# Tuning a minibinder against a single-stranded DNA-binding protein

The target is a single-stranded DNA-binding protein from Bacteroidota: MIKLQIVGNLGADCIQKEVNGKNVINFNVAHTEKFKDAQGNLKERTTWVNCAYWTDRTAVAQYLKKGKQVYVEGTPEAEAYTNKDNQPAATLRMRVRDLQLLGGNTDGSQGSAGSYSSSSSSSSSGTGYNSTSGSPASVQMEDAADDLPF

The starting design is a helical minibinder of 76 residues: SYYERLIRRFDREVARSIRAGMLKRELKARSMDFQFFFMERLMNDPGLSVAERGNYQEDLQAAADRAQDKIRLVNN

The site lies mostly on the target's strands and nearby loops. At the start, the binder's helix 2 covers target G11, A12, N28, W48 and K66, while helix 3 reaches from target Y81 and K84 to K43 and E44. Helices 1 and 2 also meet the target's acidic tail, which ends in L148, P149 and F150.

Every structure here is a computer model, and every outcome is a prediction rather than a measurement. Each mutant is built on and compared with the incumbent, the best design so far.

## F37Y/N55Q/E58L

Binder F37 rests on the target's tail, N55 hydrogen-bonds to the backbone of target K84, and E58 hydrogen-bonds to target Y81. If the binder undergoes F37Y/N55Q/E58L, the complex is predicted to form far less readily, so the starting design stays.

No reliable binding geometry emerges. Leucine cannot make glutamate's hydrogen bond, and the longer glutamine may overshoot its partner, but any of the three mutations could be responsible.

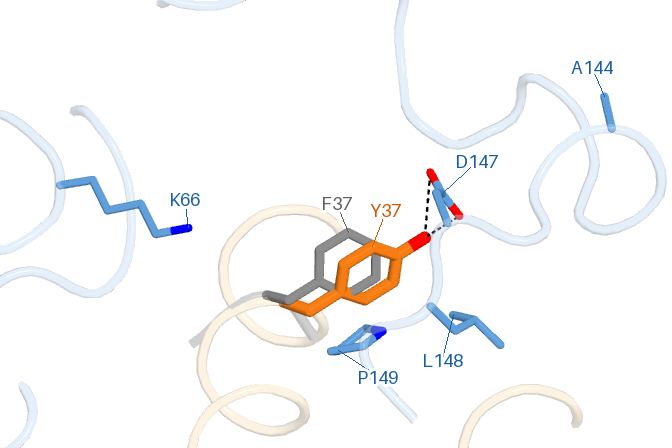
Binder F37Y, with the old side chain in gray, the new one in orange, and target residues including D147, L148 and P149 in blue. The close-ups each come from a single predicted structure, whose polar contacts are dashed; the description keeps to bonds found in a majority of the models.

## F36N

Binder F36 lies against target N9, G11, A30, W48 and K66. With F36N, the binder is expected to bind more tightly, and this mutant becomes the incumbent.

N36 keeps only the G11 contact, and the binder shifts. Binder R9 gains a salt bridge to target D146, while binder E4 and E40 lose theirs to target K84 and K66. Perhaps the ring crowds this partly polar patch, and a compact amide lets the helix settle.

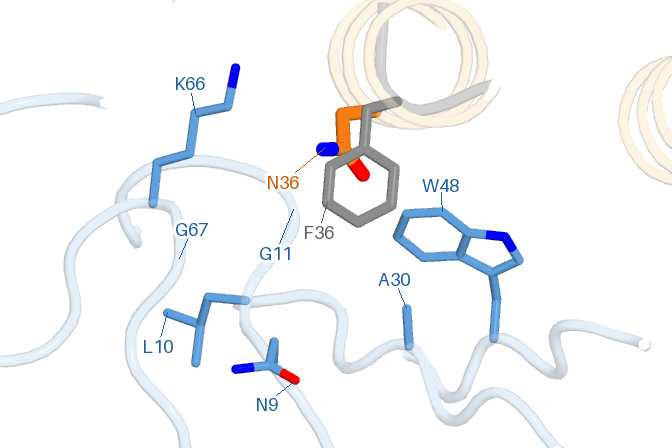
Binder F36N beside target N9, G11, A30, W48 and K66.

## N36S/D69W

Binder N36 touches target G11, and binder D69 forms a salt bridge with target K43. Compared with the incumbent, the binder carrying N36S/D69W shows a predicted loss of affinity and is dropped.

S36 adds a hydrogen bond to G11's backbone, but W69 only grazes K43. Losing the charge pair is a plausible cause, although the serine may contribute.

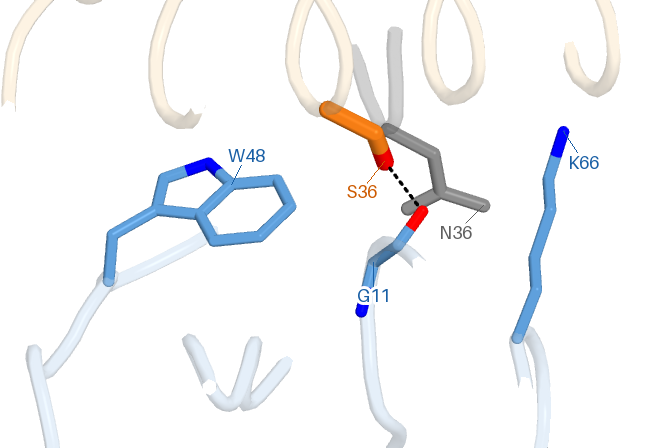
Binder N36S near target G11, W48 and K66.

## D33E/M43F

Binder D33 contacts target P149, while binder M43 just brushes target N28 and N50. Introducing D33E/M43F increases the computed affinity, and both mutations carry forward.

The binder repositions, with E33 keeping P149 and forming a salt bridge to target K66. F43 spreads across target N26, N28 and N50, and binder N44 meets target I15. Glutamate's extra reach and a flat ring lying over amides could each help.

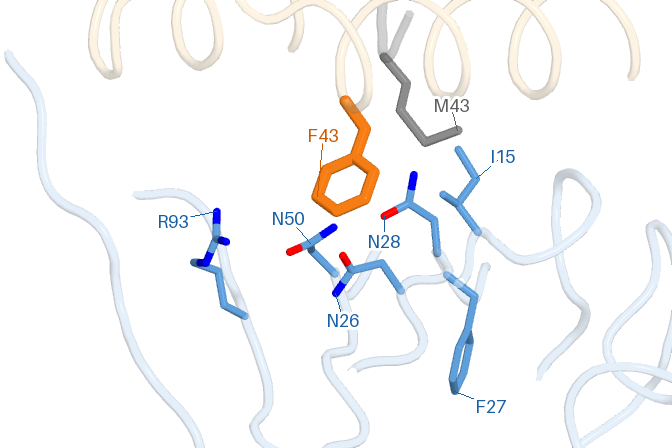
Binder M43F with target I15, N26, N28 and N50.

## E4D/F34S

Binder E4 now has no lasting partner, and F34 skims target L148 and P149. The sequence containing E4D/F34S is predicted to bind much more loosely and is set aside.

S34 hydrogen-bonds to the backbone of target F150, but the binder moves and its F43 loses target N26. F34 may support the binder's own helical packing, a job serine would do poorly.

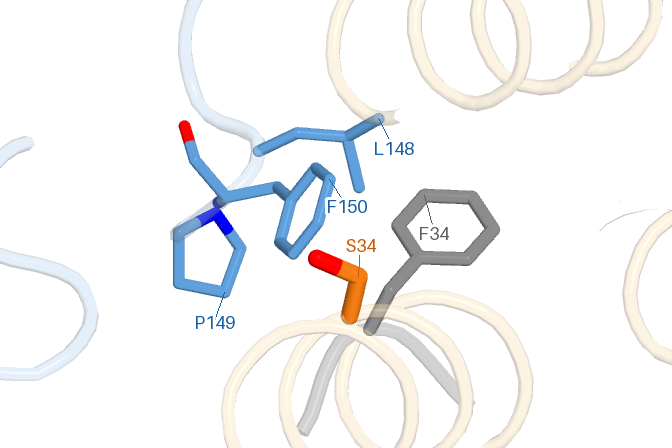
Binder F34S beside target L148, P149 and F150.

## M39Q/R72Q

Binder M39 sits on target W48. Binder R72 touches target N41, close to the like charge of target K43. M39Q/R72Q is strongly unfavorable for modelled binding, so the incumbent stands.

Q39 still contacts W48 and Q72 hydrogen-bonds to K43, while binder E58 loses its packing against target Y81. A likely cost is covering tryptophan with a polar amide in place of greasy methionine, though M39Q is not tested alone.

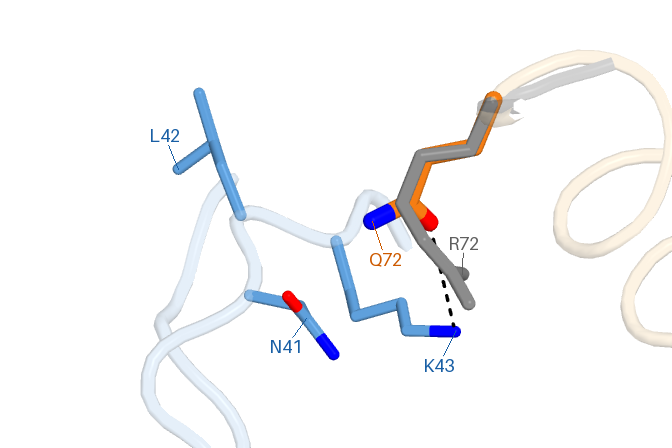
Binder R72Q near target N41, L42 and K43, with the old binder overlaid on the new pose.

## F10V/R16E/G54L

Binder F10 contacts target F150, binder R16 has no regular partner, and the backbone of binder G54 hydrogen-bonds to target Y81. If the binder takes on F10V/R16E/G54L, the complex is expected to form far less readily. None of these is kept.

The binder cannot be placed with confidence. Glycine may allow a close approach to Y81 that leucine blocks, though the helix 1 mutations could also hurt.

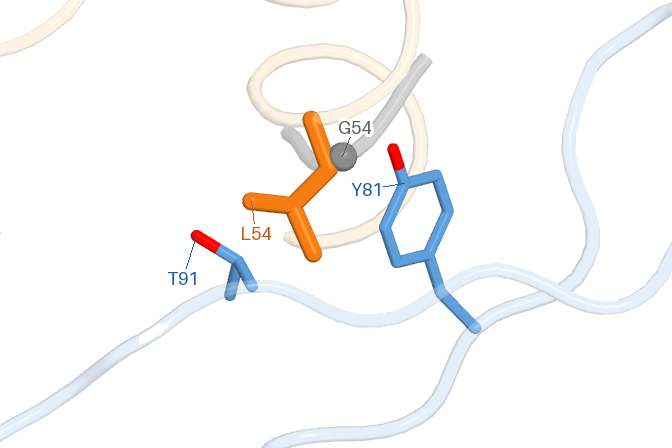
Binder G54L with target Y81 and T91.

## R72N

Binder R72 still lies against target N41 and near target K43. With R72N alone, the binder is expected to bind about as tightly, and the incumbent stays.

N72 makes only glancing contact with target L42 and K43. Relief of charge repulsion may offset the lost packing, or the position may matter little.

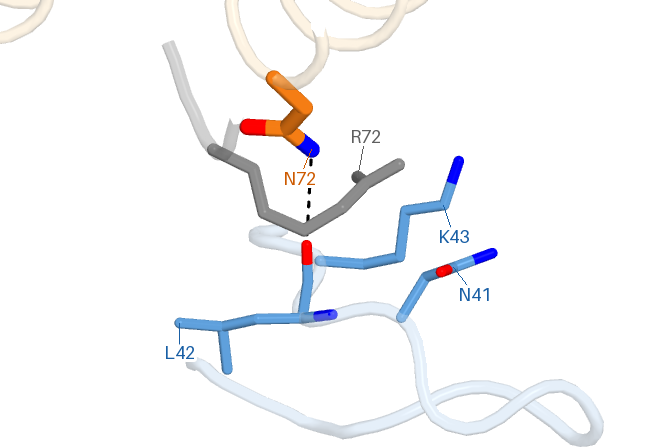
Binder R72N beside target N41, L42 and K43.

## E40H/R72N/N75H

Binder E40 touches target A12, binder R72 touches target N41, and binder N75 sits in a loop without a stable target contact. Against the incumbent, the binder carrying E40H/R72N/N75H shows a predicted gain in affinity and takes its place.

H40 still touches A12, N72 brushes target L42 and K43, and H75 remains free, so the contacts do not explain the gain. Since R72N alone is neutral, one or both histidines probably contribute. Removing E40's negative charge near target D13 is one possibility.

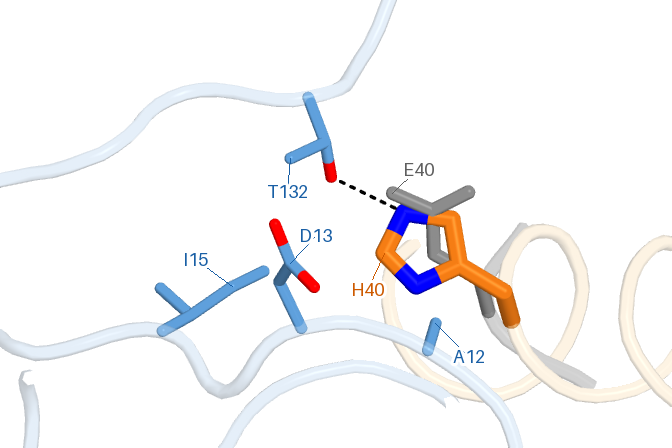
Binder E40H near target A12, D13 and I15.

## G54F/D59Q

Binder G54 makes its backbone hydrogen bond to target Y81, and binder D59 pairs with target K84. The sequence containing G54F/D59Q is computed to bind far more loosely and is discarded.

The model finds no convincing placement. As with G54L, bulk replaces glycine, which suggests there is little room here. However, D59Q also removes the charge needed for a salt bridge.

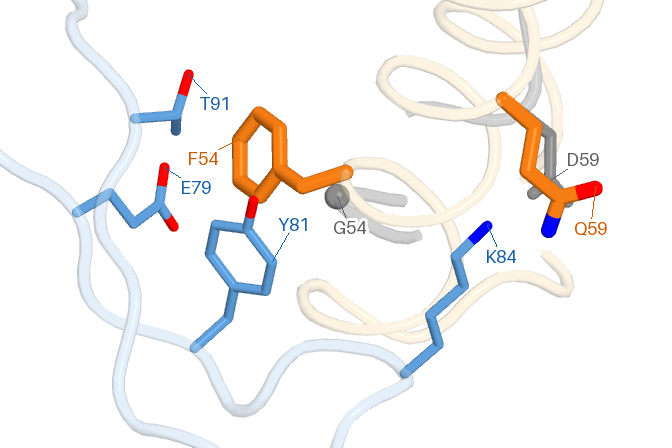
Binder G54F/D59Q with target E79, Y81, K84 and T91.

## F43M/Q61Y

Binder F43 covers target N26, N28 and N50, while binder Q61 hardly reaches target T46. F43M/Q61Y is roughly neutral for predicted binding and is not adopted.

M43 loses N26, but Y61 leans on target W48 and hydrogen-bonds to its backbone. Binder Q35 also engages W48, as binder M32 moves from W48 to target T46. Gains around the tryptophan may balance the loss of the ring at 43.

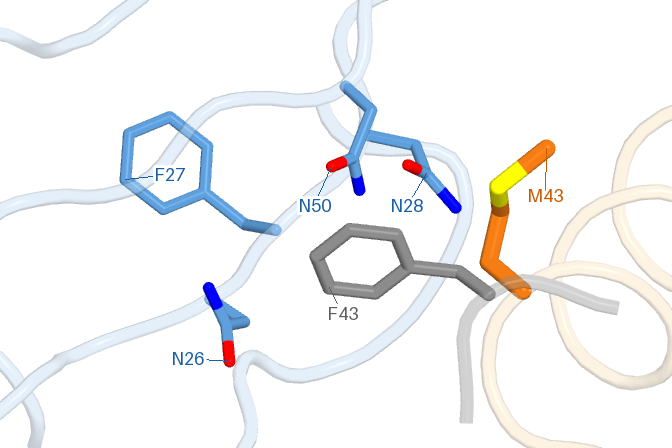
Binder F43M beside target N26, N28 and N50.

## N36T/R41M/F43S

Binder N36 meets target G11, binder R41 has no persistent contact, and F43 covers the target's asparagines. If the binder undergoes N36T/R41M/F43S, the complex is predicted to form much less readily, so the incumbent holds.

T36 retains G11, M41 finds target V139, and S43 hydrogen-bonds to target N28. Binder M32 slips from target W48 to T46, and binder E33 loses its salt bridge to target K66. Serine's hydrogen bond probably cannot replace the ring's broad coverage, and branched threonine may suit the helix poorly.

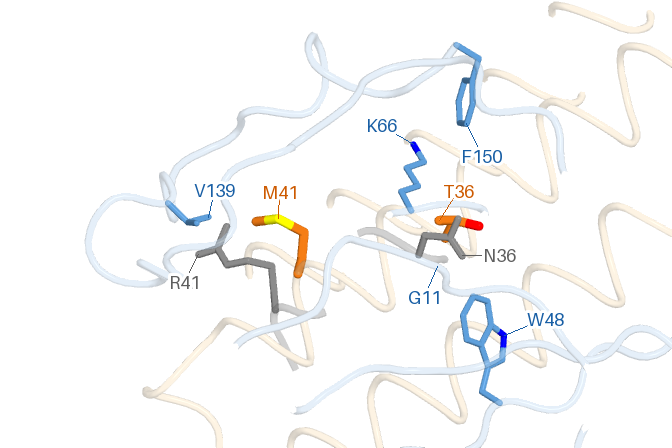
Binder N36T/R41M with target G11, W48, K66 and V139.

## R5H/A51Y/Q68H

Binder R5 grazes target D143, and binder A51 grazes target Y81 and T82. Binder Q68 lies along target K43 and E44, hydrogen-bonding to the E44 backbone. With R5H/A51Y/Q68H, the binder is expected to bind far less tightly, and the mutant is dropped.

H5 reaches target M141, Y51 meets target T82 and N83, and further contacts appear elsewhere. H68 still touches E44 but loses both the hydrogen bond and K43. That loss may outweigh the additions, or tyrosine may crowd its end of helix 3.

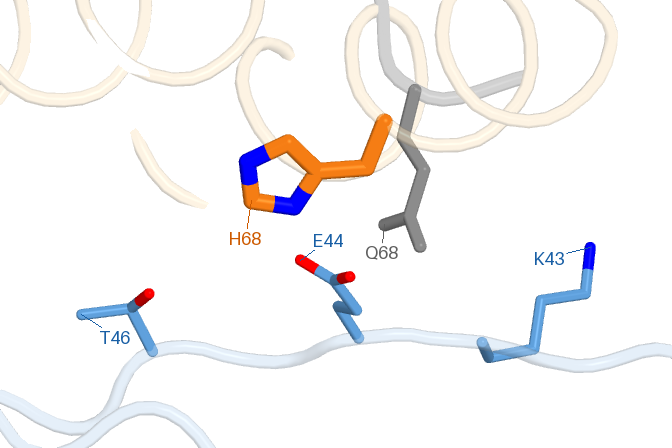
Binder Q68H near target K43, E44 and T46.

## M32Q

Binder M32 rests against target W48. Relative to the incumbent, the binder carrying M32Q shows a loss of computed affinity, so methionine stays.

Q32 only skims target T32, T46 and W48. Glutamine is similar in length but prefers water, so this single mutation suggests that nonpolar cover for W48 matters.

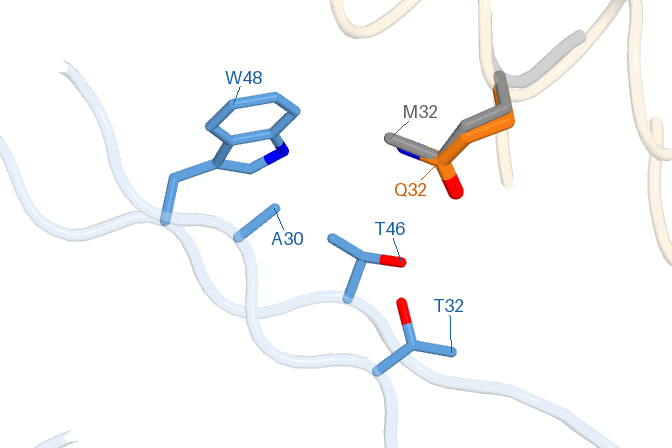
Binder M32Q beside target T32, T46 and W48.

## R8N

Binder R8, on helix 1, makes no sustained contact with the target. Introducing R8N leaves predicted affinity essentially unchanged, and the incumbent remains.

N8 finds no partner either, as would be expected of a position outside the working interface.

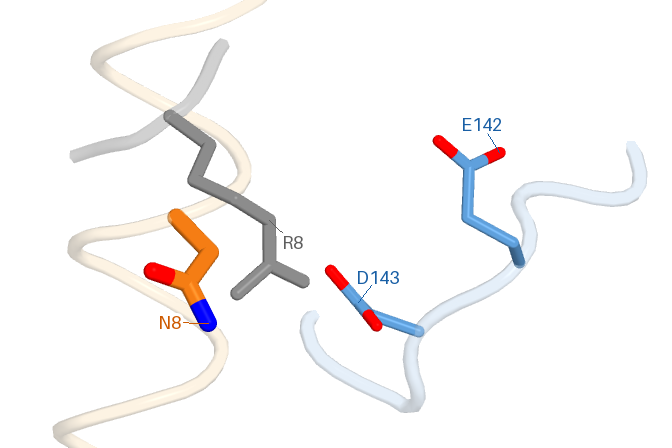
Binder R8N with target E142 and D143.

## N36Y

Binder N36 sits against target G11. The sequence containing N36Y is predicted to bind much more loosely and is rejected.

Y36 touches target L10, G11, A30 and W48, much as the original phenylalanine does. Both aromatics lose to asparagine in single-mutation comparisons, so a large ring here may keep the rest of the helix from seating well despite its added contacts.

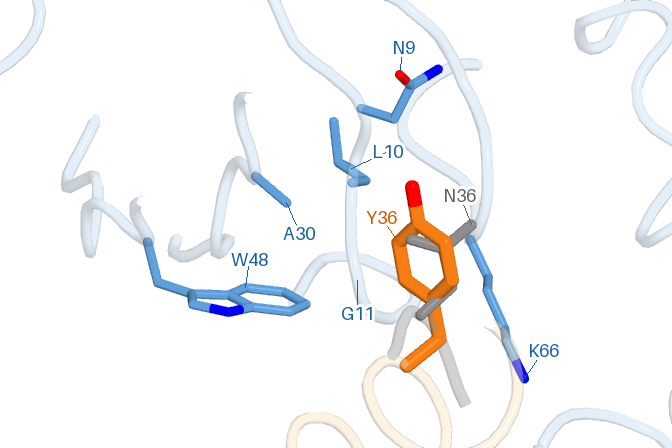
Binder N36Y among target L10, G11, A30 and W48.

## E33L/F37S

Binder E33 forms a salt bridge with target K66, while binder F37 no longer holds a steady contact. E33L/F37S is predicted to be strongly unfavorable for binding and is not kept.

L33 contacts target P149, and S37 lightly touches the tail. Binder R9 pairs with target D146, and binder N36 reaches target W48. These gains apparently cannot replace the K66 salt bridge, although losing F37 could also weaken the binder's fold.

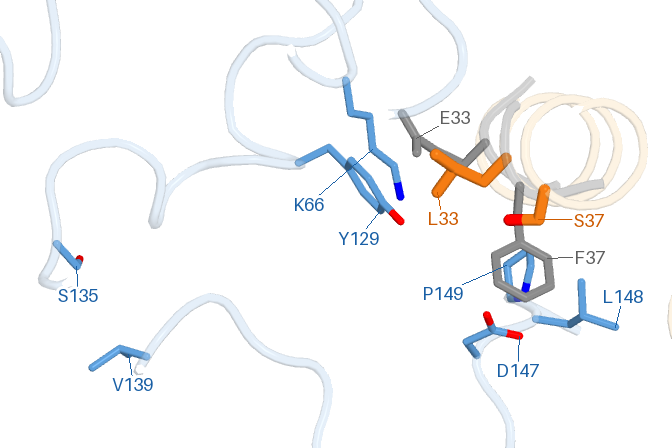
Binder E33L/F37S with target K66, D147, L148 and P149.

## The final design

The best design carries D33E/F36N/E40H/M43F/R72N/N75H: SYYERLIRRFDREVARSIRAGMLKRELKARSMEFQNFFMHRLFNDPGLSVAERGNYQEDLQAAADRAQDKINLVHN

It is predicted to bind far better than the starting design, and its interface is modelled with confidence.

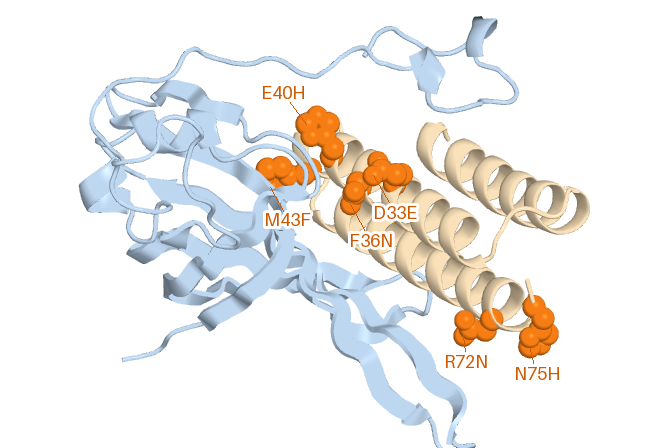
The final complex, with the target in pale blue, the binder in pale orange, and side chains that differ from the start as orange spheres.

## What this target wants

The predictions favor an interface carried by binder helices 2 and 3, with no steady reliance on the target's tail. The clearest preferences on helix 2 are a compact asparagine at 36 against target G11 and a nonpolar methionine at 32 on target W48.

Combined mutations suggest keeping binder M39 on that same tryptophan and binder E33 within reach of target K66. They also point to a broad hydrophobic side chain at 43 over target N26, N28 and N50: phenylalanine serves, while methionine covers less but does as well alongside Q61Y. Binder H40 and N44 complete this face at target A12 and I15.

On helix 3, the favored design keeps V50 against target E79, and G54 and E58 hydrogen-bonded to target Y81. The binder amides N55 and Q68 bond to the target backbone at K84 and E44, and the binder acids D59 and D69 pair with target K84 and K43. Their individual importance is less certain, because none is mutated alone.

The predictions argue against aromatics at binder position 36, glutamine in place of the methionines on target W48 and, more tentatively, bulk at 54 or removal of the acids facing the target's lysines. Extra contacts alone are a poor reason to keep a mutation.